The target was an endonuclease domain-containing protein from Sphingomonas, possibly a single domain of it. Its site was a mostly helical surface, bordered by loops, that mixed hydrophobic and polar side chains.

Target sequence: MSLPERLLWQALRSRPGGLKFRRQHPIGHYVLDFHCPSAKLAIEVDGESHRMGDRSSRDESRDRWLAEQGLRVSRIGAADVFSDLEAVVTQVINFAKI

The binder began as this antibody Fv: VH: EVQLQQSGAELVKPGASVKLSCTASGFSITDYFMHWVKQRPEQGLEWIGRIFAAFGLTKYDPKFQGKATITADTSSNTAYLQLSSLTSEDTAVYYCARSLVDFYWGQGTTLTVSS VL: DIVLTQSQKFMSTSVGDRVSVTCKASQNIGNVLAWYQQKPGQSPKALIYSASIRQSGVPDRFTGSGSGTDFTLTISNVQSEDLAEYFCQQTKGSPLTFGGGTKLEIK

Predicted starting complex, target first:
């Protein structure tokens, strides 16, 4: 796991708000960075630019497939994790509770 | 049972420094954000900053940059607030709190800065 | 900084009444708003998080509502033990900020 993923996991592993998160969760042909089953929520930490060719079309295909499985996708930039981890964690928990 | 036990009241002179402590029980401070908040009767609650102790990551309100230093000792499950160059404006009750969803507060420490 | 304004600094009510404490944010904070109760001589205690979710052990006469910029804590069937100051707090952005507080007196 990358550094921003390790930071986020440290906060999520304690079941904040009663929510259970899983890390590195395989589903179909994909591995989710994090998953909250009760909220049907996938969390993806983006650490790199998507300016390489068809990379955004791959993300769109994955997001569509995940949505067909009933999963909401929350994408988090690695820079946001580094600049304000607490805000990121708060947003994840609040989004899961919707 | 979750508990945050803060150090006792302090009476200090202007220009000095003080270090306040907050010891957690019932949970590990490495799993939470630990915050410090200043309360004065007419000014309400002011967030000073926080530490994510597992990684030693701090963040401060810019108003407290240079005034406050937040540290943690994970082996004693204790967070600290150091205040420097004390003035009468630093007279307040100081709370520690933990968060992920909402704050759980300690009992507060009264600091009096007086000549 | 995100400013939280509680326009009523003091409110007076009677046992059995219904009161509403308001909190207005200077920008959209979604539902990232908490409410705290501070009784005289005590530290703050969490009542509501995520704008509307009651913390464990909080009586159901306390309800939170609102989103975006306008938020309300409603206390139904006010009891004498509700004598306290009530603060809103946002954690959407850094620095974290609190409302100025609303002191509720029971007559």
């Amino acid at each position: 796991m990358s550094l921003p993923e390790r930071l986020l996991w440290q906060a999520l592993r304690s079941r904040p708000g009663g929510l259970k998160f899983r890390r590195q969760h395989p589903i179909g042909h994909y591995v989710l960075d994090f998953h909250c089953p009760s909220a049907k929520l996938a969390i993806e930490v983006d650490g790199e630019s998507h300016r390489m060719g068809d990379r955004s079309s791959r993300d769109e295909s994955r997001d569509r497939w995940l949505a067909e499985q009933g999963l909401r996708v929350s994408r988090i930039g690695a820079a946001d994790v580094f600049s304000d981890l607490e805000a990121v964690v708060t947003q994840v928990i609040n989004f899961a509770k919707i | 049972e979750v508990q945050l036990q803060q150090s006792g009241a302090e009476l200090v002179k202007p220009g000095a420094s003080v270090k306040l402590s907050c010891t957690a029980s019932g949970f590990s401070i490495t799993d939470y954000f630990m915050h410090w908040v200043k309360q004065r009767p007419e000014q309400g609650l002011e967030w000073i900053g926080r530490i994510f102790a597992a990684f030693g990551l701090t963040k401060y309100d810019p108003k407290f940059q240079g005034k406050a230093t937040i540290t943690a000792d994970t082996s004693s499950n204790t967070a600290y607030l150091q205040l420097s160059s004390l003035t009468s404006e630093d007279t307040a009750v100081y709370y520690c709190a933990r968060s992920l969803v909402d704050f759980y507060w300690g009992q507060g420490t009264t600091l009096t800065v007086s000549s | 900084d995100i400013v939280l304004t509680q326009s009523q600094k003091f409110m007076s009510t009677s046992v059995g009444d219904r009161v509403s404490v308001t909190c207005k944010a200077s920008q959209n904070i979604g539902n990232v708003l908490a409410w705290y109760q501070q009784k005289p001589g005590q530290s703050p205690k969490a009542l509501i998080y995520s704008a509307s979710i009651r913390q464990s052990g909080v009586p159901d006469r306390f309800t939170g509502s609102g989103s975006g910029t306008d938020f309300t804590l409603t206390i139904s069937n006010v009891q004498s033990e509700d004598l306290a100051e009530y603060f809103c707090q946002q954690t959407k952005g850094s620095p974290l900020t609190f409302g100025g507080g609303t002191k509720l007196e029971i007559k």

All structures and outcomes were computed, and none was confirmed by experiment. Numbering runs sequentially along each chain, without an antibody scheme. At the start, the heavy chain covered the target around Gln10, Leu85 and Glu86, while the light chain met Thr90, Asn94 and Lys97. Each trial altered the incumbent, the best design so far.

In trial 1, heavy F33L left the binder's predicted potency about the same. Leucine lay against target Leu85 and Glu86, as phenylalanine had. Heavy Val101 picked up target Val89 and Thr90, perhaps offsetting contacts lost by heavy Arg50 and light Ser50. The replacement was not kept.

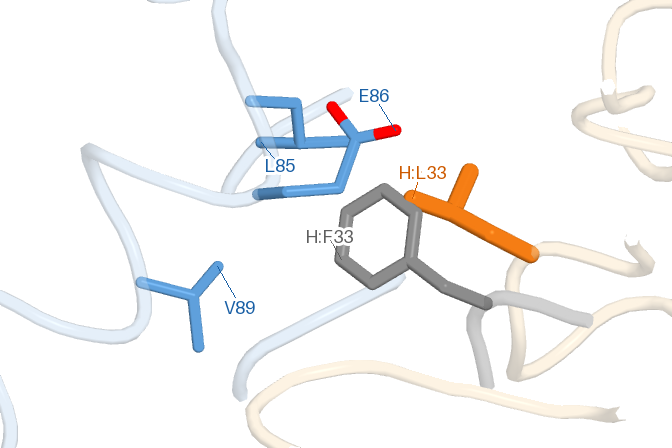
Heavy F33L beside target Leu85, Glu86 and Val89, with the old side chain gray, the new one orange and the target residues blue. The close-ups each come from a single predicted structure, whose polar contacts are dashed; the text goes by what most predictions agree on, which may be fewer bonds.

In trial 2, the complex bearing heavy T30N was predicted to be far looser than the incumbent's. Threonine had hydrogen-bonded to target Gln10 through its backbone, which asparagine could also do in principle. The variant could not be placed reliably, so contacts offered no explanation.

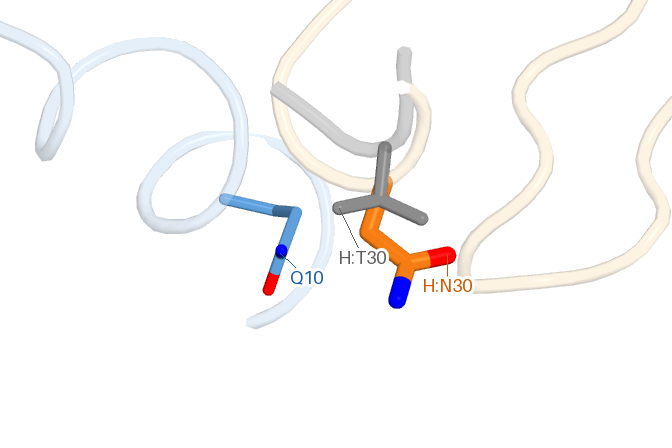
Heavy T30N near target Gln10.

Carrying heavy F55M/light S50H in trial 3, the binder was expected to bind far worse. The phenylalanine had covered target Leu3, Arg6, Leu7 and Gln10, and the serine had hydrogen-bonded to Asn94. With no dependable structure for the variant, the loss of a broad ring could not be weighed against the enlargement of a small polar residue.

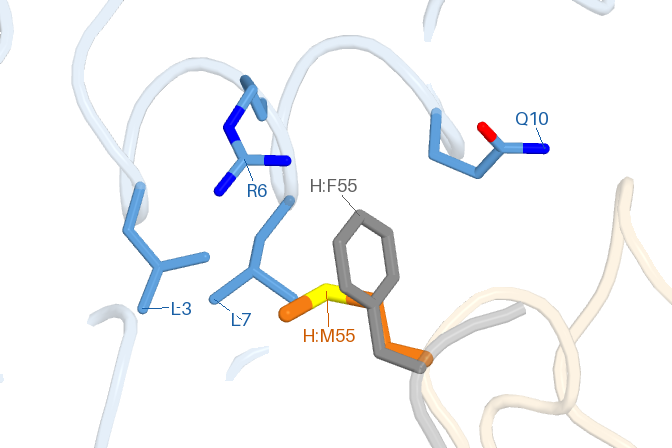
Heavy F55M, overlaid on the earlier pose, with target Leu3, Arg6, Leu7 and Gln10.

In trial 4, heavy S99G/light T91I greatly lowered predicted potency. The serine had made no consistent contact, and the threonine had only grazed target Ala87 and Thr90. The variant's binding geometry was uncertain, and those sparse contacts did not explain the decline.

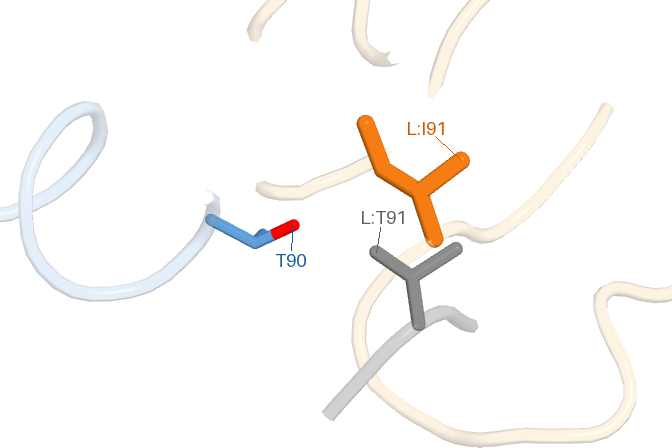
Light T91I beside target Thr90.

In trial 5, heavy F52Y/light T91D gave a complex computed to be looser. Heavy Phe52 had rested on target Gln10, Ala11 and Leu85. Tyrosine packed against Leu7, Gln10 and Leu85 and hydrogen-bonded to the backbones of Leu7 and Ala11, while light Asp91 stayed peripheral. Taking a hydroxyl or a charge out of water may have cost more than the new bonds returned, though neither replacement was tested alone.

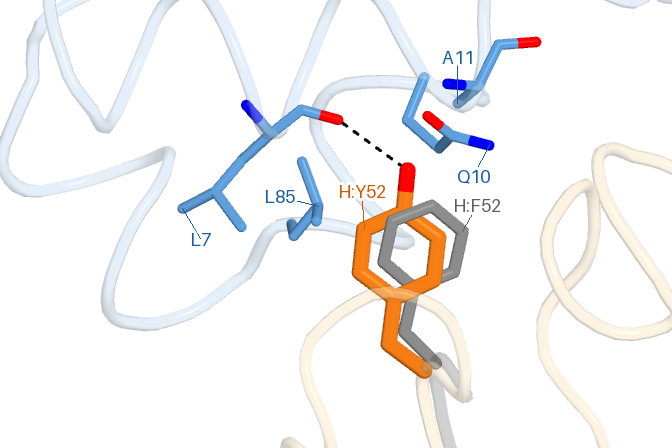
Heavy F52Y among target Leu7, Gln10, Ala11 and Leu85.

With heavy L100Q in trial 6, the binder was predicted to bind like the incumbent, which was retained. Leucine had touched target Ala11 and Pro16, whereas glutamine kept only Pro16. A neutral side chain of similar size apparently sufficed.

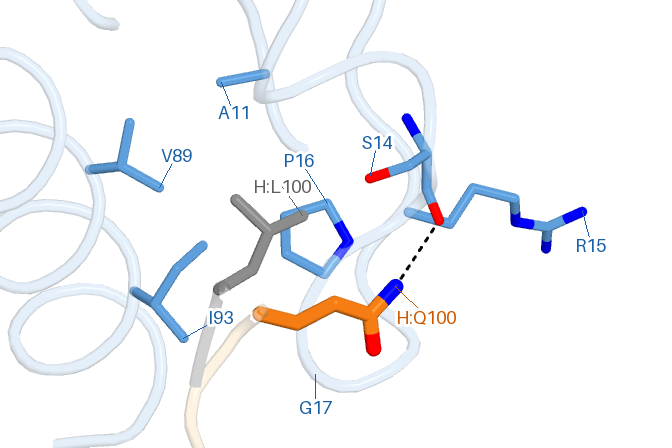
Heavy L100Q near target Ala11, Pro16, Val89 and Ile93.

In trial 7, heavy R50H/light I53W raised predicted potency, and the variant became the incumbent. Histidine exchanged arginine's salt bridge to target Glu86 for a hydrogen bond while still packing against it. Tryptophan, like isoleucine, lay against target Lys97, and its broad ring plausibly suited the long lysine side chain. The gain belonged to the pair.

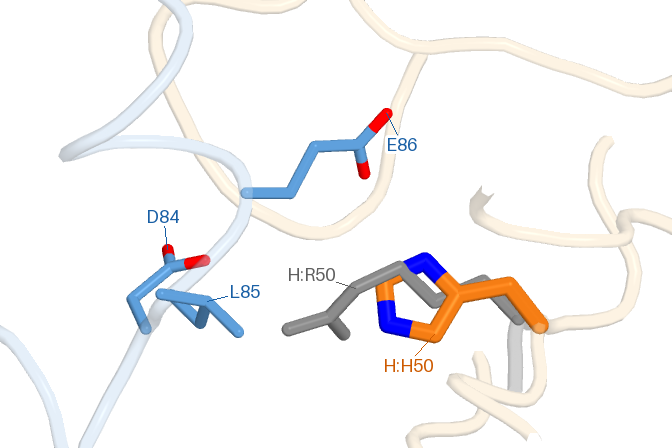
Heavy R50H beside target Asp84, Leu85 and Glu86.

In trial 8, the complex bearing heavy L100F was modelled as looser. The ring preserved leucine's contacts with target Ala11 and Pro16 and also reached Val89, but heavy Phe55 lost target Arg6. Extra bulk may have shifted the fit elsewhere.

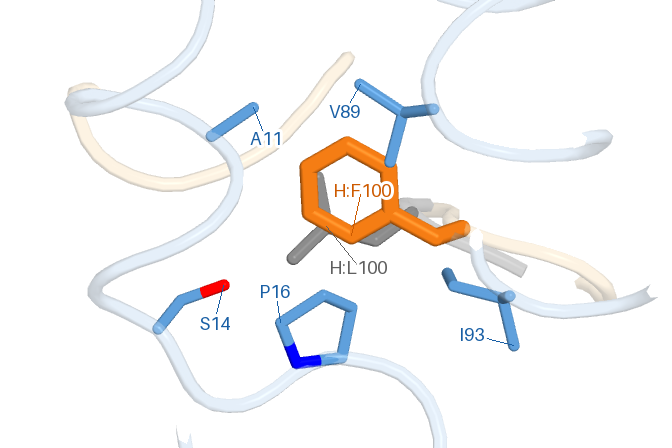
Heavy L100F with target Ala11, Pro16 and Val89.

Carrying heavy L100R in trial 9, the binder was predicted to bind far worse. Arginine kept target Pro16 and lost Ala11. Glutamine had done the same without penalty, so the likelier cause was arginine's charge or length beside a largely nonpolar patch.

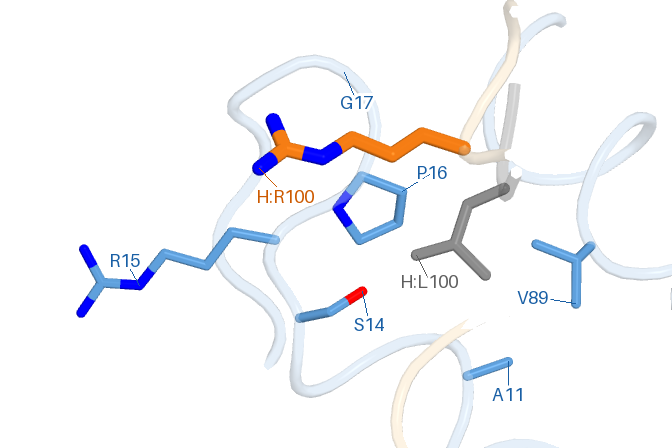
Heavy L100R near target Ala11, Arg15 and Pro16.

In trial 10, light V32N increased computed potency and was carried forward. Valine had leaned on target Thr90, whereas asparagine hydrogen-bonded to Asn94. Amides can both donate and accept hydrogen bonds, which probably made them good partners. Elsewhere, heavy Phe33 reached target Val89, heavy Leu57 regained Leu7, and heavy Lys59 traded its salt bridge with Asp84 for packing.

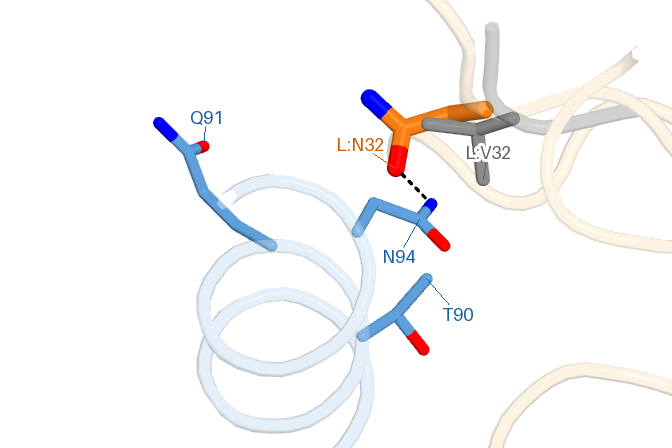
Light V32N beside target Thr90, Gln91 and Asn94.

Trial 11 repeated heavy F33L, and the complex was now predicted to be far looser. Leucine held target Leu85 and Glu86 but missed Val89. Heavy His50 also lost its hold on Glu86, and heavy Phe52 left Ala11. A replacement tolerated earlier had become costly, perhaps because histidine depended on the neighbouring ring more than arginine had, although the light chain had changed too.

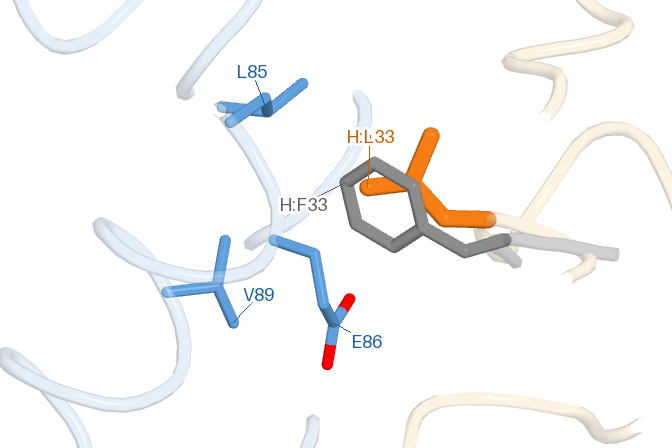
Heavy F33L against target Leu85, Glu86 and Val89.

Bearing heavy D102E/light T91Q in trial 12, the binder was expected to bind better, and both replacements were kept. Glutamate just reached target Gly17, where aspartate had made no lasting contact. Glutamine brushed Ala87 and Thr90, much as threonine had brushed Thr90 and Asn94. Heavy Val101 gained target Thr90, while the packing on Val89 and Leu7 added in trial 10 lapsed. These shifts did not clearly explain the improvement.

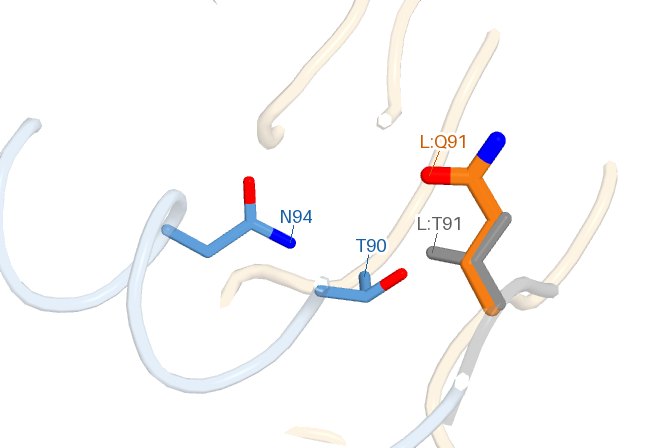
Light T91Q near target Thr90 and Asn94.

In trial 13, heavy D31S/heavy S99H sharply reduced predicted potency. Heavy Ser31 kept a hydrogen bond to target Gln10 and added another to its backbone. Heavy His99 kept the bond that serine by then made to target Glu86 and also packed against it. However, light Asn31 and Trp53 lost their bonds to the backbones of target Asn94 and Lys97, and heavy Val101 left Thr90. Local gains seemed to have disturbed the wider interface.

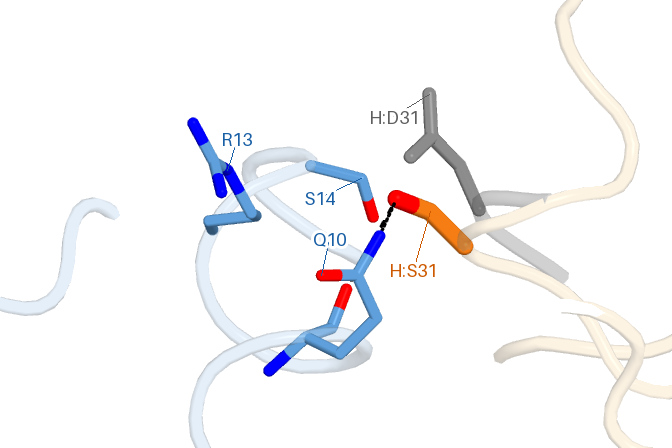
Heavy D31S with target Gln10, Arg13 and Ser14.

In trial 14, the complex with light N31T/light S94A was computed to be about as tight as the incumbent's, and the pair was set aside. Threonine only skimmed target Asn94, where asparagine had packed and hydrogen-bonded. Alanine lost serine's side-chain bond to target Asp84 but preserved the one from its backbone. New contacts from heavy Tyr32 and Leu57 to target Ser14 and Leu7 may have compensated.

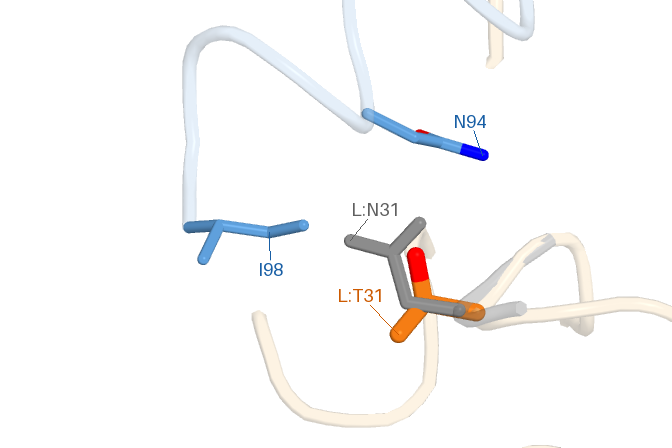
Light N31T beside target Asn94 and Ile98.

Carrying heavy F52L/heavy K59N in trial 15, the binder was predicted to bind worse. Leucine retained target Gln10 but lacked the ring's contacts with Ala11 and Leu85. Asparagine gave up lysine's hydrogen bond to the target Ser83 backbone and most of its contact with Asp84. Either smaller side chain may have lacked the necessary reach.

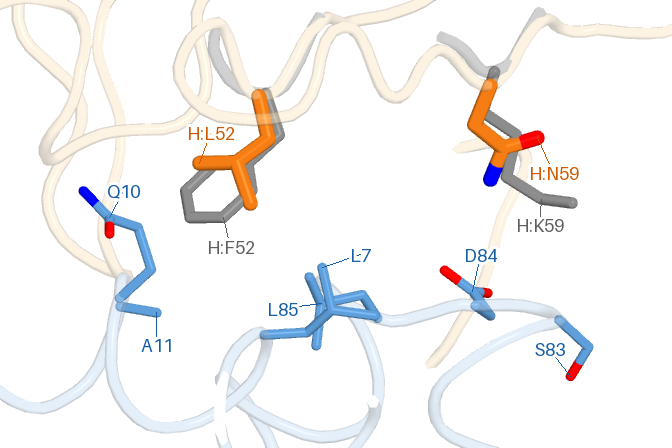
Heavy F52L/heavy K59N with target Gln10, Ala11, Ser83, Asp84 and Leu85.

In trial 16, heavy T30S left predicted potency essentially unchanged and was not adopted. The backbone bond to target Gln10 persisted. Set beside the asparagine result, this suggested that a small hydroxyl-bearing side chain supported the loop's shape.

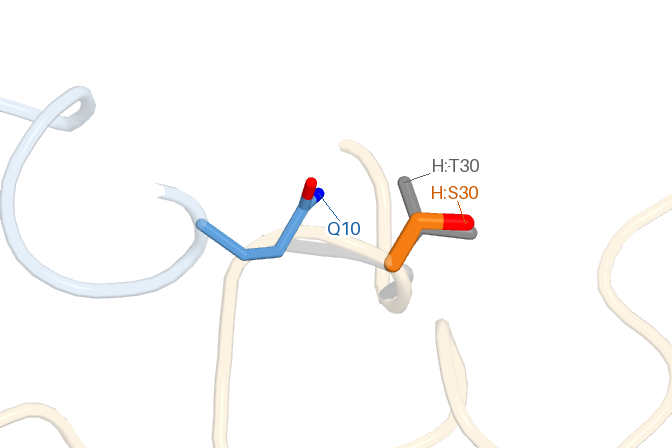
Heavy T30S near target Gln10.

The best design was therefore that of trial 12, which combined heavy R50H/D102E with light V32N/I53W/T91Q. It was predicted to bind far better than the start, and its interface was modelled with confidence.

Final sequence: VH: EVQLQQSGAELVKPGASVKLSCTASGFSITDYFMHWVKQRPEQGLEWIGHIFAAFGLTKYDPKFQGKATITADTSSNTAYLQLSSLTSEDTAVYYCARSLVEFYWGQGTTLTVSS VL: DIVLTQSQKFMSTSVGDRVSVTCKASQNIGNNLAWYQQKPGQSPKALIYSASWRQSGVPDRFTGSGSGTDFTLTISNVQSEDLAEYFCQQQKGSPLTFGGGTKLEIK

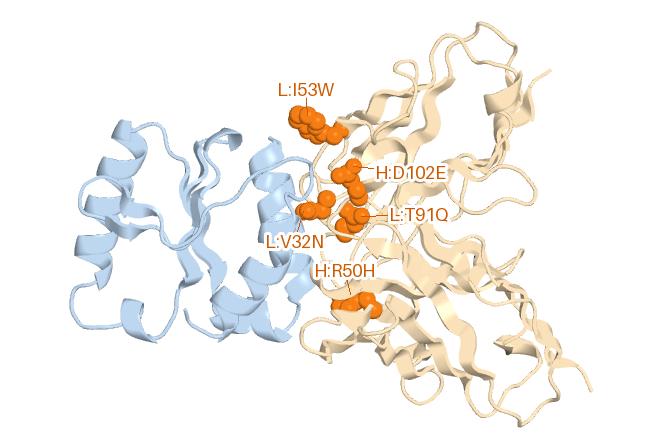
The whole final complex, with the target pale blue, the binder pale orange and the side chains that differ from the start as orange spheres.

Overall, the predictions favored an aromatic heavy-chain surface, with Phe33, Phe52 and Phe55 spread over target Leu7, Gln10, Ala11 and Leu85. Target Glu86 needed no salt bridge and took hydrogen bonds from heavy His35, His50 and Ser99, while the long heavy Lys59 reached Ser83 and Asp84. Heavy position 30 suited threonine or serine, and heavy position 100 a medium-sized, uncharged residue against target Pro16, with heavy Val101 covering Thr90 and Ile93.

On the light chain, the predictions favored polar partners for target Asn94, most clearly light Asn32. Light Trp53 against target Lys97 was supported only together with heavy His50, and light Gln91 only with heavy Glu102. The changes to avoid were a bulky or positive residue at heavy 100, asparagine at heavy 30, and removal of the heavy-chain rings from the refined interface. Added hydrogen bonds or packing did not by themselves improve predicted binding, so each replacement had to be judged by what the whole interface retained.